The target was the 4'-phosphopantetheinyl transferase Sfp from Coprococcus.

Target sequence: MEKVKTFLADISDLLNEKNYQKIYKKVPAFRQEKADRLKHREDQAQSVGAWYLWMKIQERHKIPQDAGQSFNLSHSGKYVLCSAGVSGERVGCDIECMRKYHERLAEKYFCSSEYERIRNADEAERTEMFYRYWVLKESFLKATRKGLVMGLNTSEIQIPKQGDPFFLRQPEEIWEAYYLKEYQTDGARIAVCSTNPNFDENILDMTDIYKREMIVELKD

Starting minibinder sequence: MATEQEIKNIAYTVAAYFLKRGGKVDPSDKESVIVLYEDNVGEPSEDLKKYLSENLPEIIKELQ

The predicted pose of the binder on its target:
């Protein structure tokens, strides 16, 4: 059985206008138009960069063009993320650069057991724990493709001291079993959720796809 | 078709996106909100677009 693959790239170079335009011209018109509606270069770079990542993944890894349940995109700060499985598998992913801990958000949206775990963590660890729960719960919502009509508190997740996170409870209308995987990178937390329990152990870095475009500019 | 409660749950999740991003996107700017939603979820229904435009700033304030 093929594993769910997860790909990460740093798009910092796209904050430069000249570099941005090189990638912009390679994405489809619908993506260009979408990016043009954003007001900030960081957001534009994330939008264009994420689609370009998906295009290059399909090229390098021969991933079929499915109905969209077998792959998912996410972005935060300088990072873009894509997770992909095989046809018929559901996949969702989320990446969040850690910023402020939002306690009222956790209290409102997480299960009480999850919120208590964050509250009871040492102060230095609360922000990280918040973002770990956040990306885990978001990856599930994205994997189900039910849209955001499900609340984040409809699933209950446990983060053990060792091993992968797992569901204590899934919403009753979700009959398939889902599985969770965490990754991390400097300053960010990552989760992937899939109906396939087999995940690549490590994230695949694809940052070179942007750097290669910068080098090619010098050719005739 | 999404119920009123389901639309409200979605709006709170969108508000959480804004809070986590540190306010880089203006929640009163309908176009920016829609594009952010499309990047993370998919195309929003017309009912959801309307609800977000009318309520998102208030929801963000509630969660702060």
């Amino acid at each position: 059985m093929e594993k769910v693959k997860t790909f990460l790239a740093d798009i910092s170079d796209l904050l430069n206008e000249k570099n941005y335009q090189k990638i912009y011209k390679k994405v489809p018109a619908f993506r260009q138009e979408k990016a043009d509606r954003l007001k900030h270069r960081e957001d534009q770079a994330q939008s264009v960069g994420a689609w370009y990542l998906w295009m290059k993944i399909q090229e390098r890894h021969k991933i079929p063009q499915d109905a969209g349940q077998s792959f998912n995109l996410s972005h935060s700060g300088k990072y873009v993320l894509c997770s992909a499985g095989v046809s018929g598998e559901r996949v969702g992913c989320d990446i969040e650069c850690m910023r402020k801990y939002h306690e009222r958000l956790a209290e409102k949206y997480f299960c009480s057991s999850e919120y208590e775990r964050i509250r009871n963590a040492d102060e230095a660890e609360r922000t990280e724990m918040f973002y770990r729960y956040w990306v885990l719960k978001e990856s599930f919502l994205k994997a189900t493709r039910k849209g955001l009509v499900m609340g984040l508190n409809t699933s209950e997740i446990q983060i053990p001291k060792q091993g992968d996170p797992f569901f204590l409870r899934q919403p009753e209308e979700i009959w398939e079993a889902y599985y969770l995987k965490e990754y991390q990178t400097d300053g960010a937390r990552i989760a992937v959720c899939s109906t396939n329990p087999n995940f690549d152990e490590n994230i695949l870095d694809m940052t070179d796809i942007y750097k290669r475009e910068m080098i090619v500019e010098l050719k005739d | 078709m999404a119920t009123e409660q389901e639309i409200k749950n979605i709006a709170y999740t969108v508000a959480a996106y804004f809070l986590k991003r540190g306010g880089k996107v203006d929640p009163s700017d309908k176009e920016s909100v829609i594009v952010l939603y499309e990047d993370n979820v998919g195309e929003p229904s017309e009912d959801l677009k309307k609800y977000l435009s009318e309520n998102l700033p208030e929801i963000i304030k509630e969660l702060q």

All structures and binding outcomes described here were computational predictions, and none was measured.

## Round 1: positions 20 and 62

The binder edits were Lys20 to Trp and Glu62 to Gln. Lys20, on helix 1, had formed a salt bridge with target Glu96 and rested against target Trp134, while Glu62, on helix 3, had made a backbone hydrogen bond to target Arg104. The pair was predicted to be neutral, and the starting design remained the reference. Trp20 lay among target His102, Leu105, Phe110, Phe130, Trp134 and Leu152, and Gln62 only grazed Arg104. The added hydrophobic packing may have been offset by the lost polar bonds.

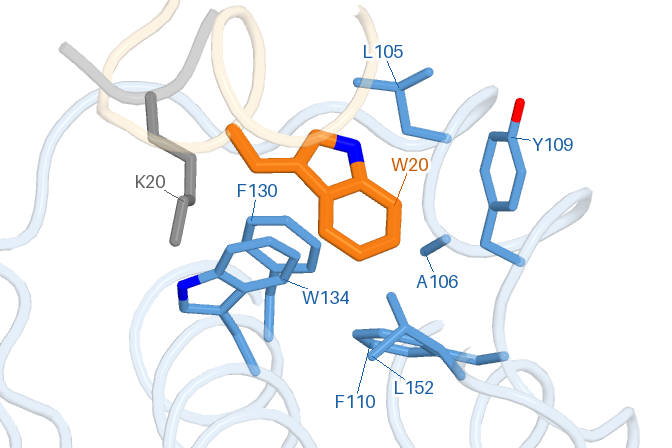
Lys20 to Trp near target Leu105, Phe130 and Trp134, with the old side chain in gray, the new one in orange and target residues in blue. These views use one predicted model apiece and draw its polar contacts as dashes; the discussion ignores those that don't recur across predictions.

## Round 2: positions 21 and 41

Arg21 to Lys was combined with Val41 to Leu. Binder Arg21, on helix 1, had made marginal contact with target Gln46 and Arg99, and Val41, on helix 2, had leaned on target Leu148. The calculation showed no preference. Lys21 formed a salt bridge with target Asp43, and Leu41 kept the same partner as valine. Both edits preserved side-chain character, which probably limited their effect.

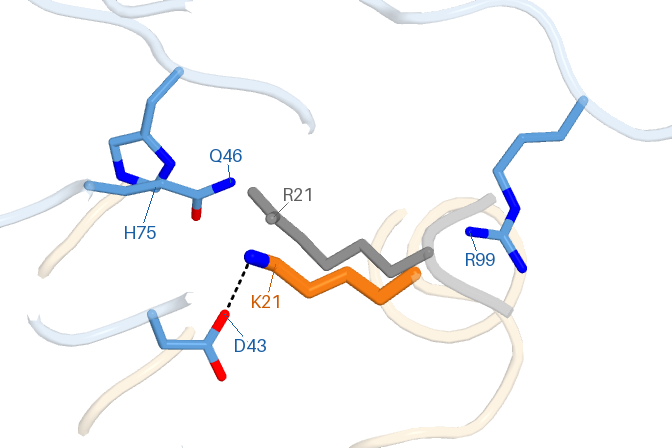
Arg21 to Lys, with target Asp43, Gln46, His75 and Arg99.

## Round 3: positions 29 and 31

This round tested Asp29 to Glu in a binder loop and Glu31 to Leu on helix 2. The original residues had formed salt bridges with target Lys39 and Arg37, respectively. The predicted effect was neutral. Glu29 touched Lys39 without bridging to it, and Leu31 scarcely reached Arg37, suggesting that neither charge pair was essential.

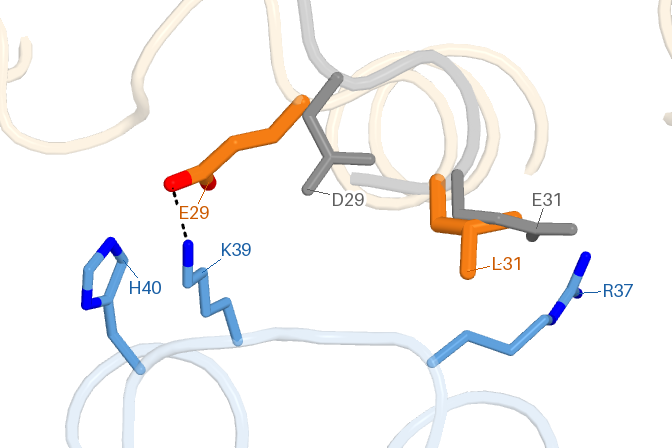
Asp29 to Glu and Glu31 to Leu, with target Arg37, Lys39 and His40.

## Round 4: position 13

The single edit was Thr13 to Val on binder helix 1, where threonine had contacted target Leu148. It was neither favored nor disfavored by the calculation. Val13 retained that contact and added target Leu152. Exchanging a hydroxyl for a methyl group suited these leucines chemically but apparently offered little net gain.

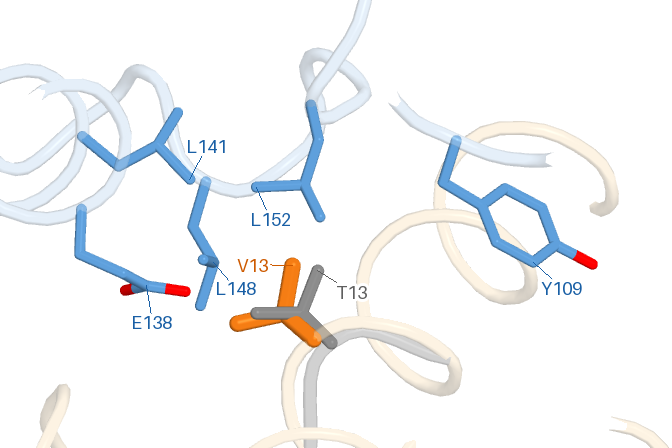
Thr13 to Val, with target Tyr109, Leu141, Leu148 and Leu152.

## Round 5: position 41

Val41 to Ile enlarged a binder side chain that had rested on target Leu148. The edit was predicted to be neutral. Ile41 still met only Leu148, so the extra carbon seemed to find no new surface.

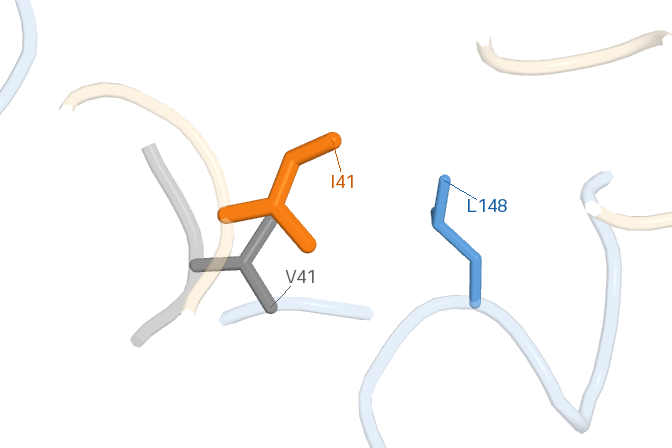
Val41 to Ile beside target Leu148.

## Round 6: positions 14 and 20

Binder helix 1 received Val14 to Thr and Lys20 to Gln. Val14 had brushed target Leu148, and Lys20 had paired with target Glu96. The calculation placed the variant level with the reference. Thr14 had no persistent partner, while Gln20 hydrogen-bonded to target Glu96, Tyr131 and the Cys97 backbone. These bonds plausibly replaced the salt bridge without surpassing it.

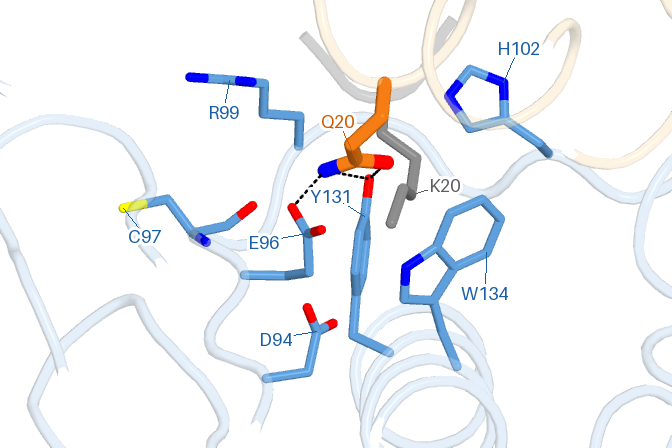
Lys20 to Gln, with target Glu96, Cys97, Arg99 and Tyr131.

## Round 7: positions 35 and 37

Val35 to Gln and Tyr37 to Val were made on binder helix 2. Val35 had lain against target Arg37 and Leu38, and binder Tyr37 had skimmed target Leu148. Together they were predicted to be neutral. Gln35 kept only faint contact with target Arg37, and Val37 had no lasting contact. On helix 1, Thr13 traded target Leu148 for a hydrogen bond to target Tyr109, a shift that may have compensated.

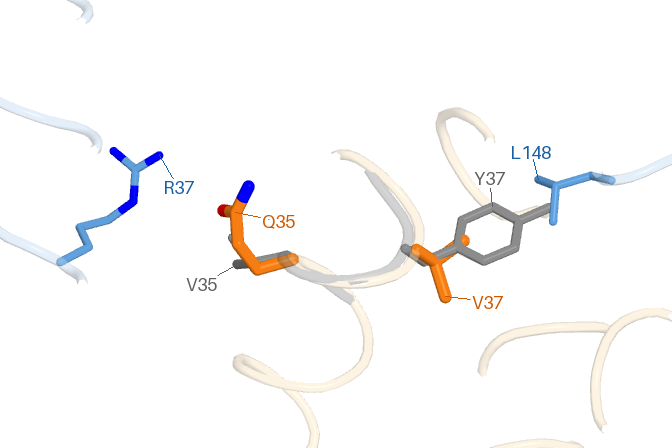
Val35 to Gln and Tyr37 to Val near target Arg37 and Leu148, with the old binder superimposed on the new pose.

## Round 8: position 17

Tyr17 to Gly removed a ring from binder helix 1 that had contacted target Trp134 and hydrogen-bonded to target Glu138. The predicted outcome was neutral. Gly17 was almost out of reach of Trp134, while binder Leu36 gained contact with target Leu38. The contacts did not readily explain why so large a truncation was tolerated.

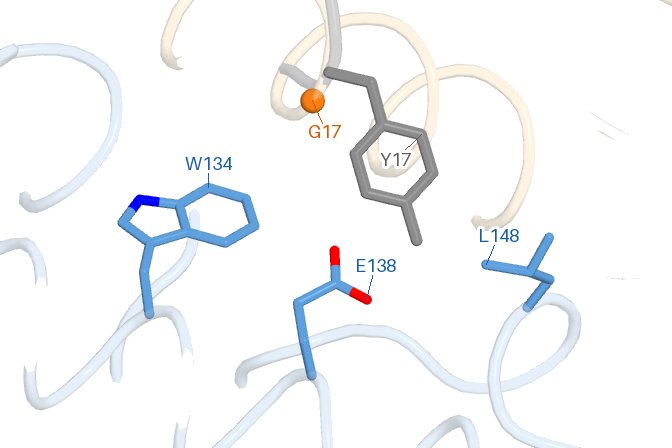
Tyr17 to Gly, with target Trp134, Glu138 and Leu148.

## Round 9: position 20

Lys20 to Val replaced the binder lysine that had bridged to target Glu96 and lain against target Trp134. The edit was predicted to be beneficial, and this design became the reference. Val20 nestled against target Glu96, Phe130, Tyr131 and Trp134, and binder Arg21 gained a backbone hydrogen bond to target Arg99. This largely aromatic pocket likely suited a compact nonpolar group better than charged lysine, polar glutamine or bulky tryptophan, although the last two had been tested only alongside other edits.

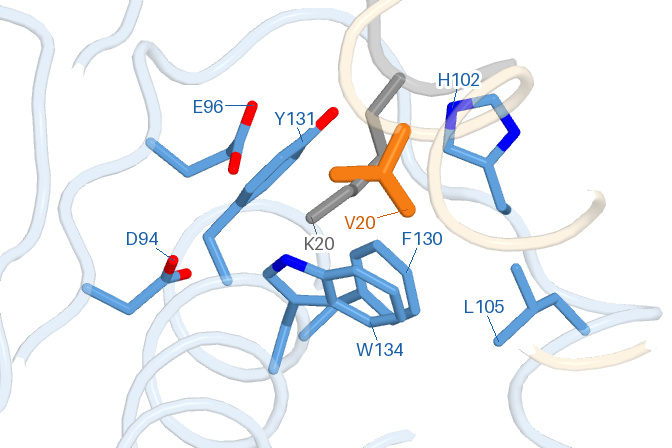
Lys20 to Val, with target Glu96, Phe130, Tyr131 and Trp134.

## Round 10: position 37

Tyr37 to Phe took the hydroxyl from a binder ring that had lightly touched target Leu148. The calculation was indifferent to the edit. Phe37 settled more fully against Leu148, but extra packing from this position appeared to matter little.

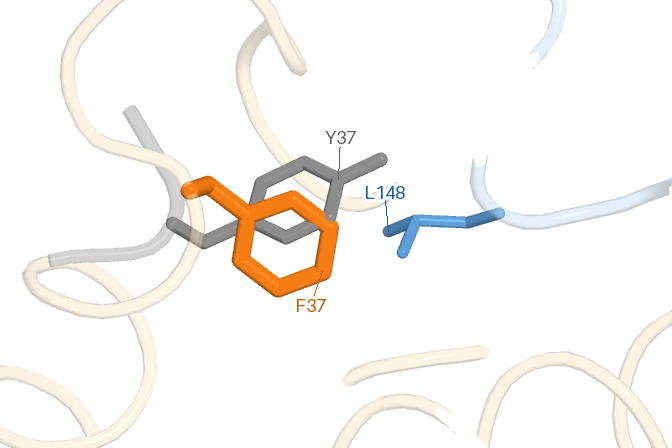
Tyr37 to Phe beside target Leu148.

## Round 11: position 41

Val41 to Phe placed an aromatic ring where the binder's valine had contacted target Leu148. It was favored by the calculation and carried forward. Phe41 reached target Lys142 as well as Leu148, perhaps because the ring could cover the lysine's hydrocarbon stem. Elsewhere, binder Arg21 gained a salt bridge to target Asp43 and a hydrogen bond to target Gln46, while binder Tyr17 parted from target Glu138. Some of the benefit may therefore have come from a wider adjustment of the interface.

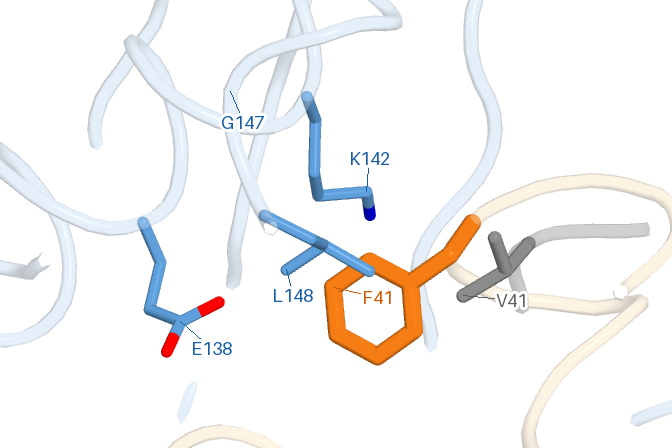
Val41 to Phe, with target Glu138, Lys142, Gly147 and Leu148.

## Round 12: positions 17 and 20

Tyr17 to His accompanied Val20 to Trp. Binder Tyr17 had by then only grazed target Glu96 and Trp134, and Val20 had occupied the aromatic pocket. The pair was predicted to be strongly deleterious and was discarded. His17 hydrogen-bonded to Glu96, and Trp20 contacted the pocket's rings while bonding to target His102 and the Lys100 backbone. These added contacts did not explain the decline. Accommodating tryptophan or burying polar histidine might have been costly, but the two effects could not be separated.

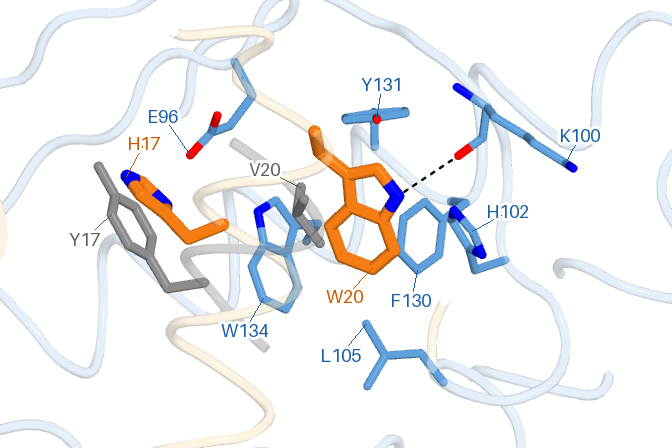
Val20 to Trp and Tyr17 to His, with target Glu96, Lys100, His102 and Trp134.

## Round 13: positions 17 and 31

The binder edits were Tyr17 to Val and Glu31 to Trp. Tyr17 had sat at the fringe of target Glu96 and Trp134, and Glu31 had formed a salt bridge with target Arg37. The calculation disfavored the combination. Val17 contacted Trp134, Trp31 lay against Arg37, and binder Asp39 lost its hydrogen bond to target Ser47. Because losing the tyrosine or the salt bridge had been tolerated earlier, the bulk of Trp31 was a possible, unconfirmed cause.

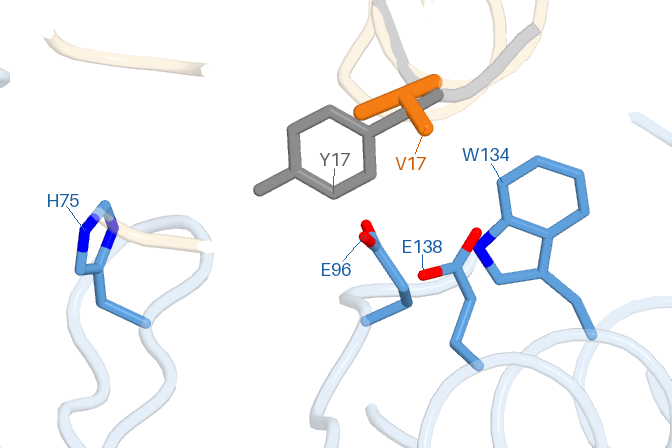
Tyr17 to Val, with target His75, Glu96, Trp134 and Glu138.

## Round 14: positions 6 and 41

Glu6 to Arg was paired with Phe41 to Val. Binder Glu6, on helix 1, had touched target Val149, and Phe41 had spanned target Lys142 and Leu148. This variant was strongly disfavored by the calculation. Arg6 still touched Val149, but Val41 did not reach Lys142, and binder Arg21 lost its bonds to target Asp43 and Gln46. Undoing round 11 probably contributed, and the charge reversal at position 6 may have added to the cost.

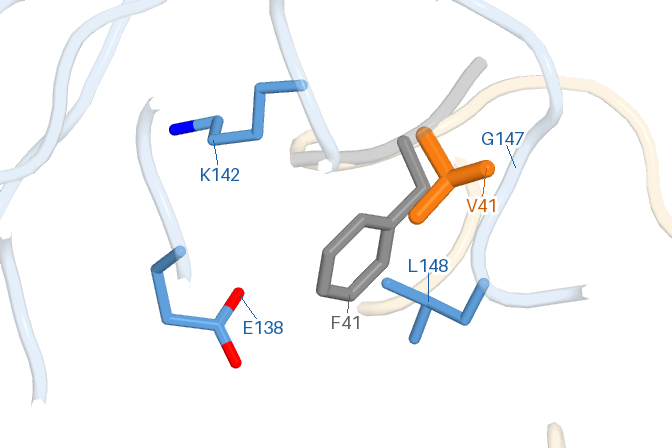
Phe41 to Val, with target Glu138, Lys142, Gly147 and Leu148.

## Round 15: positions 35 and 41

Val35 to Ala and Phe41 to Ile were tested on binder helix 2. Val35 had contacted target Lys34, Arg37 and Leu38, and Phe41 had covered target Lys142 and Leu148. The net effect was predicted to be neutral, so the reference stood. Ala35 kept only Arg37, Ile41 kept only Leu148, and binder Arg21 again lost its bonds to target Asp43 and Gln46. Either isoleucine was an adequate substitute here or alanine offset its cost, so the Lys142 contact did not appear indispensable.

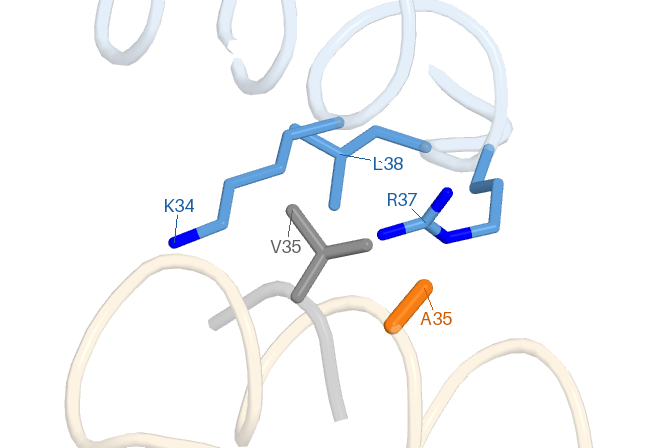
Val35 to Ala, with target Lys34, Arg37 and Leu38.

## Round 16: positions 10 and 12

Binder helix 1 received Ile10 to Gln and Tyr12 to Ala. Ile10 had rested on target Leu148 and Val149, and Tyr12 had only glancing contact with target Tyr109. The pair was predicted to be beneficial, and both edits entered the reference. Gln10 preserved the packing and added a hydrogen bond to the backbone of target Gly147. Ala12 fitted against Tyr109, and binder Asn9 bonded to the Val149 backbone. An amide suited to the loop's free backbone groups and a smaller residue allowing closer approach were both plausible reasons, though neither was isolated.

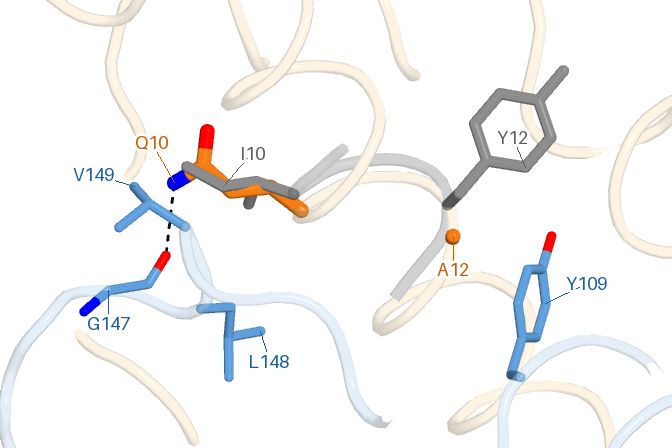
Ile10 to Gln and Tyr12 to Ala, with target Tyr109, Gly147, Leu148 and Val149.

## Round 17: positions 13 and 35

Thr13 to Asn was combined with Val35 to Ala. Binder Thr13 had touched target Leu148, and Val35 had lain against target Lys34, Arg37 and Leu38. The calculation favored the pair, and both were kept. Asn13 stayed against Leu148 and hydrogen-bonded to the backbones of target Leu148 and Met150, while Ala35 retained only Arg37. Binder Glu62 gained a salt bridge to target Lys108, and binder Glu31 lost its bridge to Arg37. Backbone bonding, which a valine side chain could not provide in round 4, was a likely contributor, but alanine may also have helped.

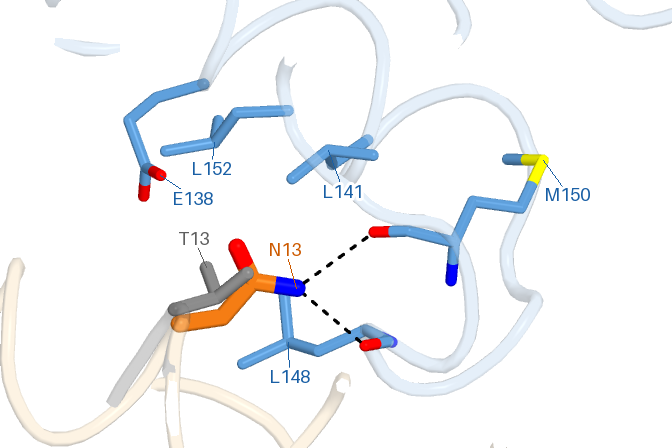
Thr13 to Asn, with target Leu141, Leu148, Met150 and Leu152.

## Resulting design

The round 17 design was the best overall, with far better predicted binding than the start. It carried Ile10 to Gln, Tyr12 to Ala, Thr13 to Asn, Lys20 to Val, Val35 to Ala and Val41 to Phe.

Final sequence: MATEQEIKNQAANVAAYFLVRGGKVDPSDKESVIALYEDNFGEPSEDLKKYLSENLPEIIKELQ

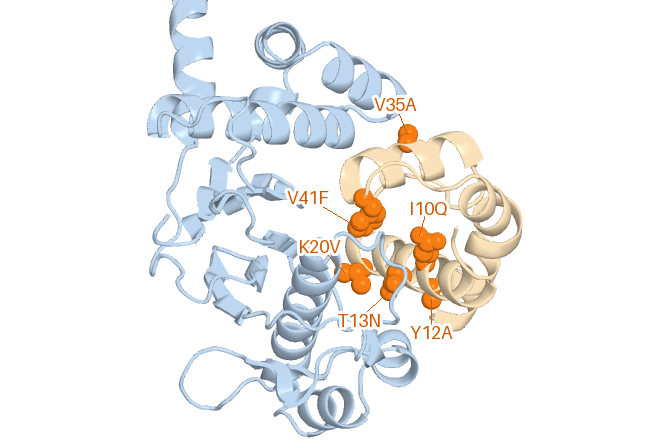
The whole final complex, with the target in pale blue, the binder in pale orange and side chains that differ from the start as orange spheres.

## What the predictions favored

Binder helix 1 carried much of the modelled interface. The predictions favored a compact hydrophobic residue at position 20, facing target Phe130, Tyr131 and Trp134, even at the expense of a salt bridge. On helix 2, they favored phenylalanine over valine at position 41, beside target Leu148. Only these two gains were established by single edits.

Paired edits pointed to amide side chains at binder positions 10 and 13, which joined Asn9 in bonding to the target backbone from Gly147 to Met150. They came with alanines at positions 12 and 35, against target Tyr109 and Arg37. Complementary charges completed the final interface, including binder Arg21 with target Asp43, binder Asp39 with target Arg31, and binder Glu62 with target Lys108.

The combinations to avoid in the binder were His17 with Trp20, Val17 with Trp31, and Arg6 with a return to Val41. No variant containing a new tryptophan was favored, and additional contacts alone were a poor guide to predicted benefit.